# A nanobody at the surface of Urm1

An aspartate sits in a loop of ubiquitin-related modifier 1 homolog (Urm1), its negative charge beside a helical leucine. Nearby strands offer more hydrophobic side chains, so the nanobody designed against this target faces mixed chemistry. All structures and binding changes here are computed, not measured.

The target: MIQVFVDFSGGLEDLFGRQKELQLNIEEMSLRQLVFHLKDKHLQMKPELFVTGDGLRPGIIVLVNDTDWELIGKDLYQVQGQDRISFISTLHGG

The starting nanobody: QVKLQESGGGLVQPGGSLRLSCASSVPVSSFVYMGWYRQAPGKQRELVAGINSRGRAGYADSVKGRFTISRDDAKNTVFLQMNSLTTEDTAVYYCNALLRVGDSYYLYWGQGTQVTVSS

Here is the predicted structure of the unmutated complex.
Amino acid sequence: MIQVFVDFSGGLEDLFGRQKELQLNIEEMSLRQLVFHLKDKHLQMKPELFVTGDGLRPGIIVLVNDTDWELIGKDLYQVQGQDRISFISTLHGG
Amino acid sequence: QVKLQESGGGLVQPGGSLRLSCASSVPVSSFVYMGWYRQAPGKQRELVAGINSRGRAGYADSVKGRFTISRDDAKNTVFLQMNSLTTEDTAVYYCNALLRVGDSYYLYWGQGTQVTVSS
Repeated sequence: MIQVFVDFSGGLEDLFGRQKELQLNIEEMSLRQLVFHLKDKHLQMKPELFVTGDGLRPGIIVLVNDTDWELIGKDLYQVQGQDRISFISTLHGG
Repeated sequence: QVKLQESGGGLVQPGGSLRLSCASSVPVSSFVYMGWYRQAPGKQRELVAGINSRGRAGYADSVKGRFTISRDDAKNTVFLQMNSLTTEDTAVYYCNALLRVGDSYYLYWGQGTQVTVSS
């Protein structure tokens, strides 16, 4: 079991019962597996706004310790103990 | 209003180098994350390099060892040093930045700068 911290922003927290942050104790898993763990165990409504097809809805920014997941292996990144994983739906800034 | 402006693009021969700059109208230290993306004609835009608020940098595999992202807080600028360029690096390069304001996140993009690698 590893401990990780997951936070949601930009309206995504509404899909998770207005929880902005979750503290999870999970088995070792990839980020892809974490996305489906969140969908299956914690998501409360409108699953199509979080996952579509076989993965995370396009347009959601994923940061692992403030680093974009695309720079560290995306779906295949192996989640580490004490990781902070942020799921962000952004507002257009101008 | 946050504004990002790229510069430093141009025409360069294979094996050459360029340094791109992304100047910000606000302190770059205030961003959660800044990144460089590129888009070649007919291709999807791809993330090339990123740097977080603590200065931790990351790179796409295609540019590791050749490109270096850095941040200069005094100049409010993020740089992309591009070495050993090949024709595959020809693209419009964009910077972006993620700003947190309270509980909201805003994503800002620059206008882009053309890099052309050609003999």

Numbering is sequential along each chain, not an antibody scheme. Initially, the binder's CDR1 and CDR2 loops meet target D66, D68 and L71, while CDR3 runs alongside target T90 and L91. Each trial mutates the incumbent, the best binder so far.

## CDR3 and the strand surface

What's the likely effect of Y59F and L107H, where Y59 grazes target L71 and L107 rests on target I61 and T90? Likely a large loss in binding. The variant cannot be placed reliably, so contacts offer no explanation.

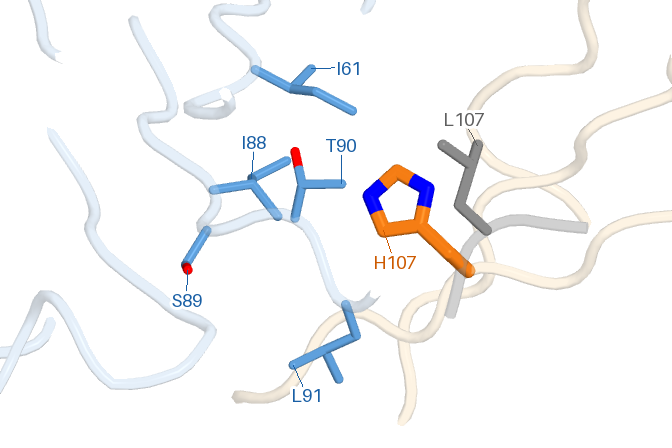
L107H near target I61, T90 and L91, with the old side chain gray, the new one orange and target residues blue. In every panel, a dashed line is a polar contact in that particular model; some don't hold up in repeat predictions, and the text doesn't count them.

D103 forms a salt bridge with target K20, and Y106 leans on target L91. How do D103Y and Y106T affect binding? Predicted strength falls sharply. Tyrosine cannot make that salt bridge, but with the geometry uncertain, either mutation could be responsible.

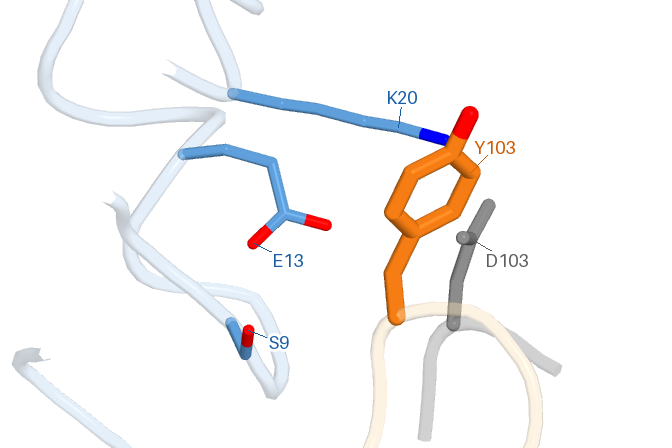
D103Y near target S9, E13 and K20, with the variant laid onto the earlier pose.

Will D103Y bind worse when paired with L98T, at a leucine skimming target I61, L63, I88 and T90? Yes, the prediction is worse, again without a dependable structure. D103Y is a suspect in both losses, though it is never tested alone.

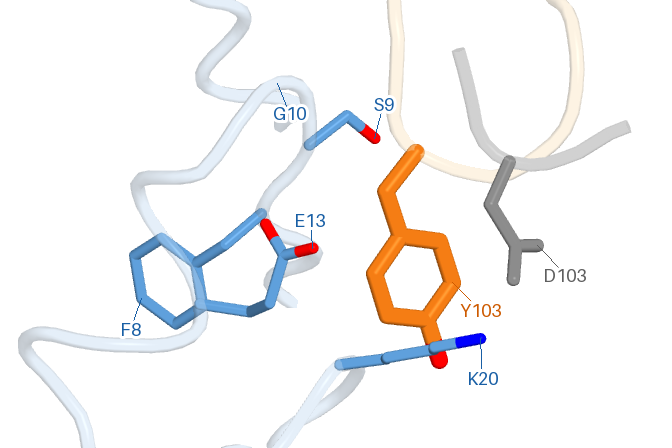
D103Y overlaid on the earlier pose, near target F8, E13 and K20.

Is a variant with L98K and G50K, at a glycine brushing target L71, worse than the incumbent? Yes, it is modelled as far worse. Its placement is unclear, but putting two charged lysines against largely hydrophobic surfaces is plausibly costly.

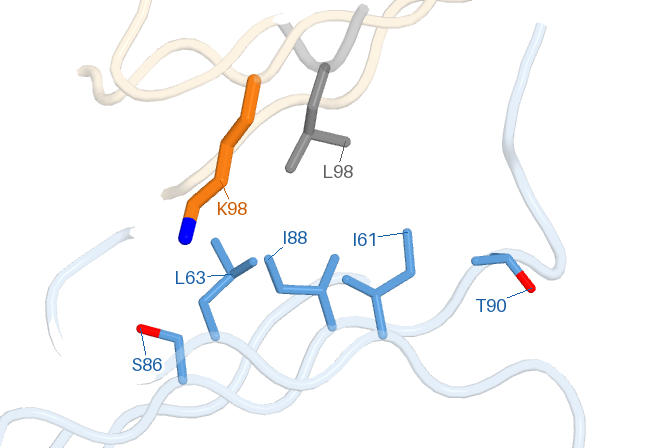
L98K beside target I61, L63, I88 and T90.

## The acidic loop and the target's tail

In CDR1, V32 lightly touches target L63 and D66, while Y33 lies against target D68 and L71. What should V32T and Y33R do? Likely improve binding, and both are carried forward. T32 settles against target D66, and R33 forms a salt bridge with target D68. A small polar residue and a positive one seem well matched to this acidic loop.

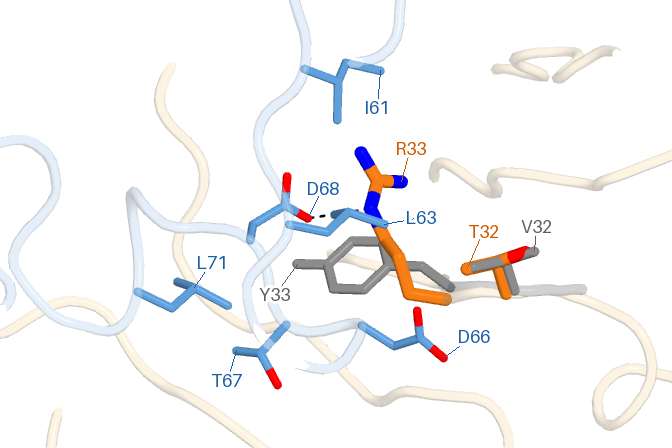
Y33R and V32T near target L63, D66, D68 and L71.

G58 grazes target L71, while L107 touches target I61 and T90 and pairs its backbone with target L91 and G93. What is the impact of G58A and L107E? Predicted binding strengthens, making this the incumbent. A58 packs against target L71, E107 keeps the backbone pairing and hydrogen-bonds to target T90, and binder L98 now rests on target I61. The added methyl, the polar bond or both may help.

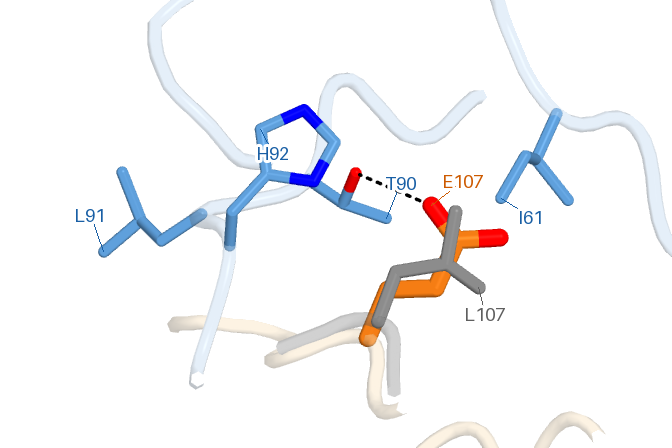
L107E beside target I61, T90, L91 and H92.

Will the reversions R33Y and E107L, at the partners of target D68 and T90, bind worse? Yes, far worse in the model. The salt bridge and the T90 hydrogen bond vanish, and binder L98 and D103 lose packing. Backbone pairing survives, suggesting that the polar side chains add something it cannot supply.

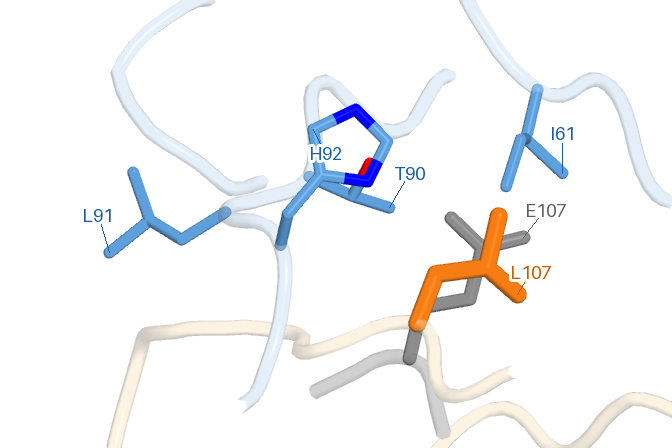
E107L beside target I61, T90 and L91.

Is a variant with D103N and Y106F, at the contacts with target K20 and L91, worse than the incumbent? No, they are predicted to be comparable, and the incumbent stays. N103 still touches K20 without the salt bridge, while F106 has no lasting contact. Neither lost interaction appears essential.

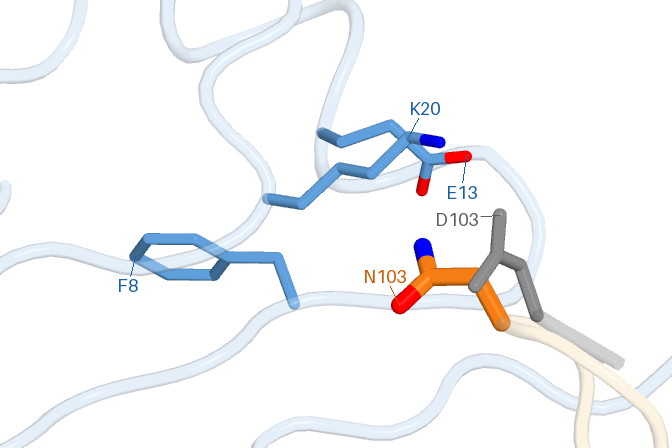
D103N near target F8, E13 and K20.

## The helix and its neighbouring loop

A58 sits against target L71, and Y106 against target L91. What's the likely effect of A58Y and Y106N? Likely a large loss. Y58 reaches target D68, E70 and L71 and hydrogen-bonds to D68, but N106 holds no contact and the binder sits differently. The ring may be too bulky for the earlier arrangement.

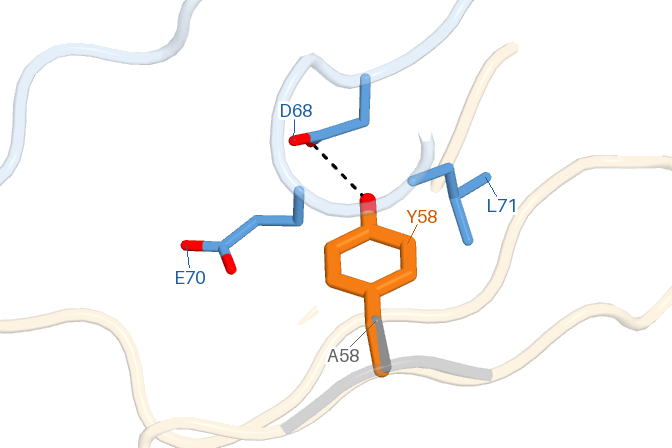
A58Y near target D68, E70 and L71, with the old binder laid onto the new pose.

How does binding respond to R33P and Y106F, at the partners of target D68 and L91? Computed strength decreases. F106 keeps its contact, but P33 trades the salt bridge for packing against target L63, and E107 loses its hydrogen bond to target T90. Since Y106F is tolerated alongside D103N, proline is the likelier cause.

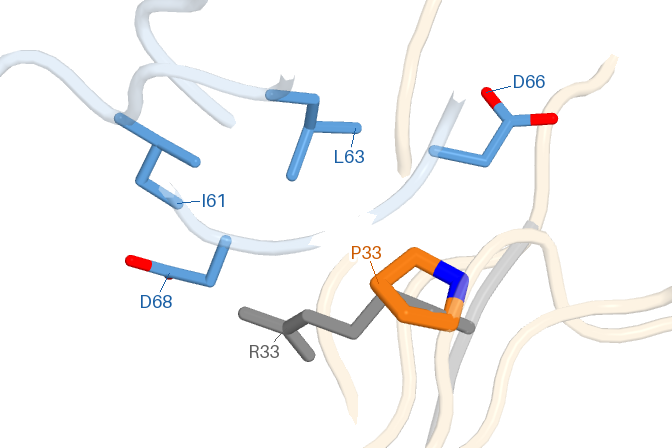
R33P near target L63, D66 and D68.

R33 pairs with target D68, and Y105 covers target S9 and I88. Will R33L with Y105G bind worse? Yes, it is expected to be much worse. L33 only skims the target, G105 offers just a backbone hydrogen bond, and binder T32 and N52 lose their loop contacts. Binder R100 picks up target D7, S9 and I88, apparently too little to replace a charge and a ring.

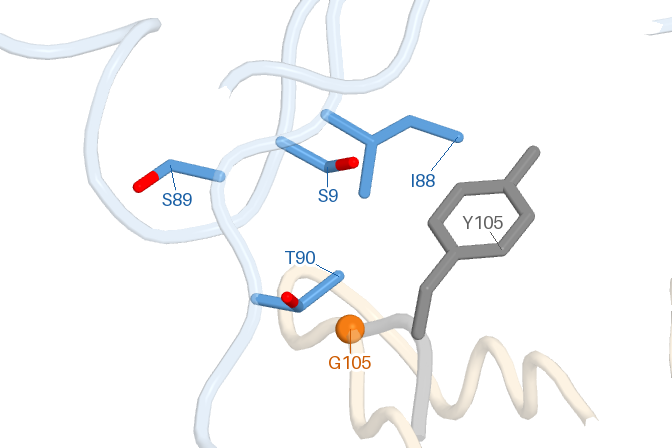
Y105G beside target S9, I88 and T90.

T32 and N52 both touch target D66, and N52 hydrogen-bonds to the backbone of target N65. Is T32Y with N52D worse than the incumbent? Yes, by a wide predicted margin. Y32 meets target L63 and hydrogen-bonds to D66, but D52 disengages, and binder R33, D103 and E107 lose packing. The acidic loop may repel the aspartate, or the tyrosine may crowd the fit.

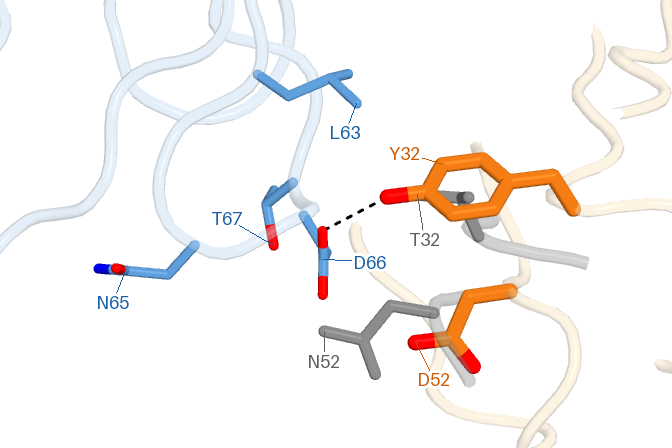
T32Y and N52D near target L63, N65 and D66.

What should we expect from A58V and L98I, which face target L71 and I61 respectively? Likely a large loss in binding. Both contacts persist and V58 adds target T67, so the contacts don't explain it. Both new side chains branch close to the backbone, which might fit poorly.

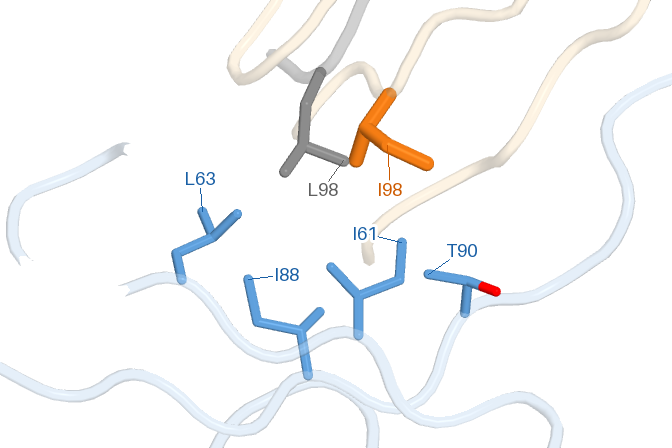
L98I beside target I61, L63 and I88.

## Around the rim and across the centre

R56 has no stable partner, and S104 only brushes target L91. What is the impact of R56V and S104E? Predicted binding increases, and both join the incumbent. V56 grazes target T67, E104 hydrogen-bonds to the backbone of target G10, and binder R54 regains its starting salt bridge with target D66. These gains seem to outweigh E104's closeness to the negative target E13 and the loss of E107's backbone bond to target G93.

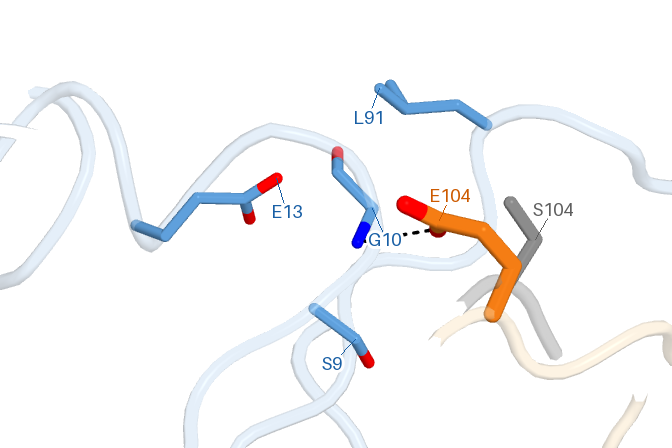
S104E near target S9, G10, E13 and L91.

L98 now rests on target I61 and L63, while Y106 skims target H92. Will L98W with Y106E bind worse? Yes, the model makes it far worse. W98 touches target I61 and T90 but leaves L63, and E106 finds no lasting partner. Tryptophan may be oversized here, though losing the ring at 106 could also matter.

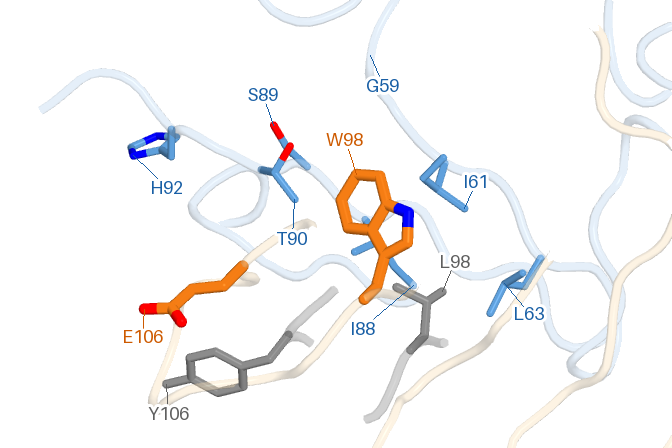
L98W and Y106E near target I61, L63, T90 and H92.

Is V56N with A58M, at positions grazing target T67 and resting on target L71, worse than the incumbent? Yes, it is predicted to be worse. N56 drifts out of contact, M58 touches both target residues, and binder N52 loses its hydrogen bond to target N65. Extra bulk at 58 may nudge CDR2 aside.

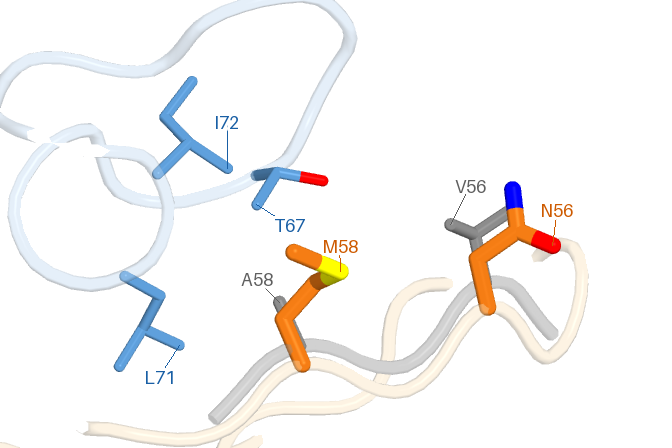
A58M and V56N near target T67, L71 and I72.

What's the likely effect of R33Y, at the salt bridge to target D68, with Y59W, at a glancing contact with target L71? Likely a loss. Y33 lies against target T67 and D68, while W59 remains peripheral. The missing charge pair is the simplest explanation.

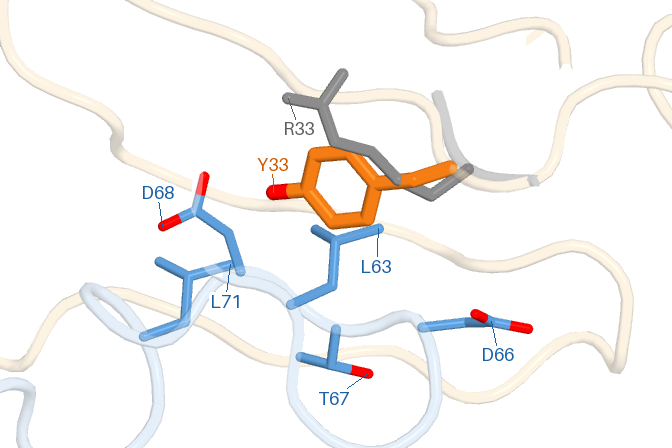
R33Y near target D66, T67, D68 and L71.

Y105 covers target S9 and I88, and Y106 brushes target H92. How do Y105R and Y106R affect binding? Modelled strength decreases. R105 keeps I88 and adds a salt bridge to target D7 and a hydrogen bond to target S86, while R106 has no steady partner. The new polar bonds may not repay the loss of two aromatic rings.

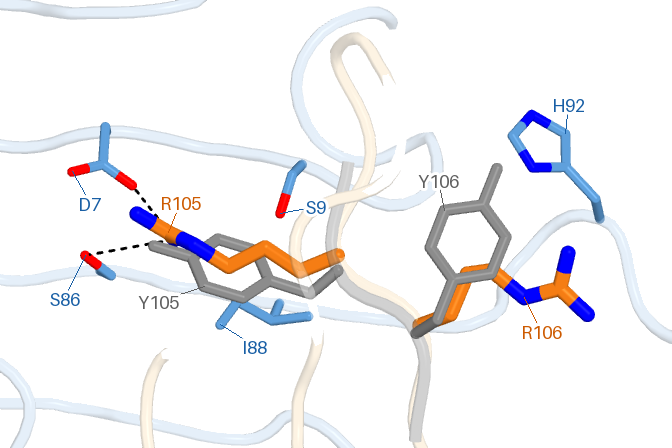
Y105R and Y106R near target D7, S9, S86, I88 and H92.

## What this surface asks for

The best design overall carries V32T, Y33R, R56V, G58A, S104E and L107E. It has a confidently modelled interface and is predicted to bind far better than the start.

Its sequence: QVKLQESGGGLVQPGGSLRLSCASSVPVSSFTRMGWYRQAPGKQRELVAGINSRGVAAYADSVKGRFTISRDDAKNTVFLQMNSLTTEDTAVYYCNALLRVGDEYYEYWGQGTQVTVSS

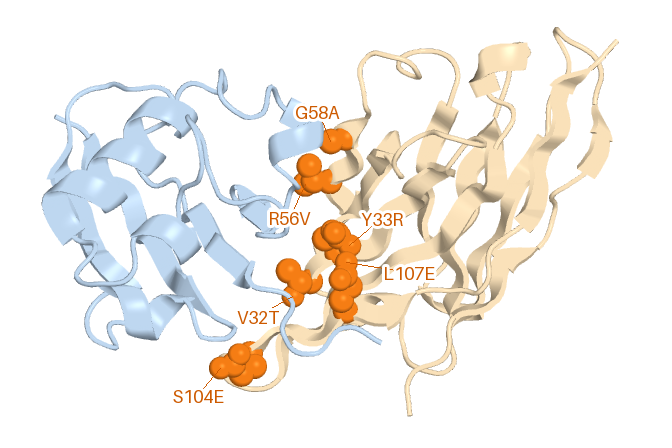
The final complex, with the target pale blue, the binder pale orange and side chains that differ from the start as orange spheres.

Because mutations come in pairs, preferences at single positions are inferences. At the acidic loop, the predictions favor binder R33 opposite target D68, with binder T32, N52 and R54 around target D66. Every variant that replaces R33 fares worse. On the hydrophobic patches they favor modest side chains: binder A58 and L47 against target L71, and binder L98 against target I61 and L63.

Further along CDR3, they favor E107 near target T90, Y105 over target S9 and I88, and E104 reaching the backbone of target G10, a gain made together with V56 in CDR2. Binder position 103 tolerates asparagine, and 106 seems to prefer an aromatic ring despite making little contact.

The predictions argue against anything larger than alanine at 58, against replacing L98, and against combining a bulky 32 with an acidic 52. On this surface, extra contacts seem to be worth little when they disturb the existing fit.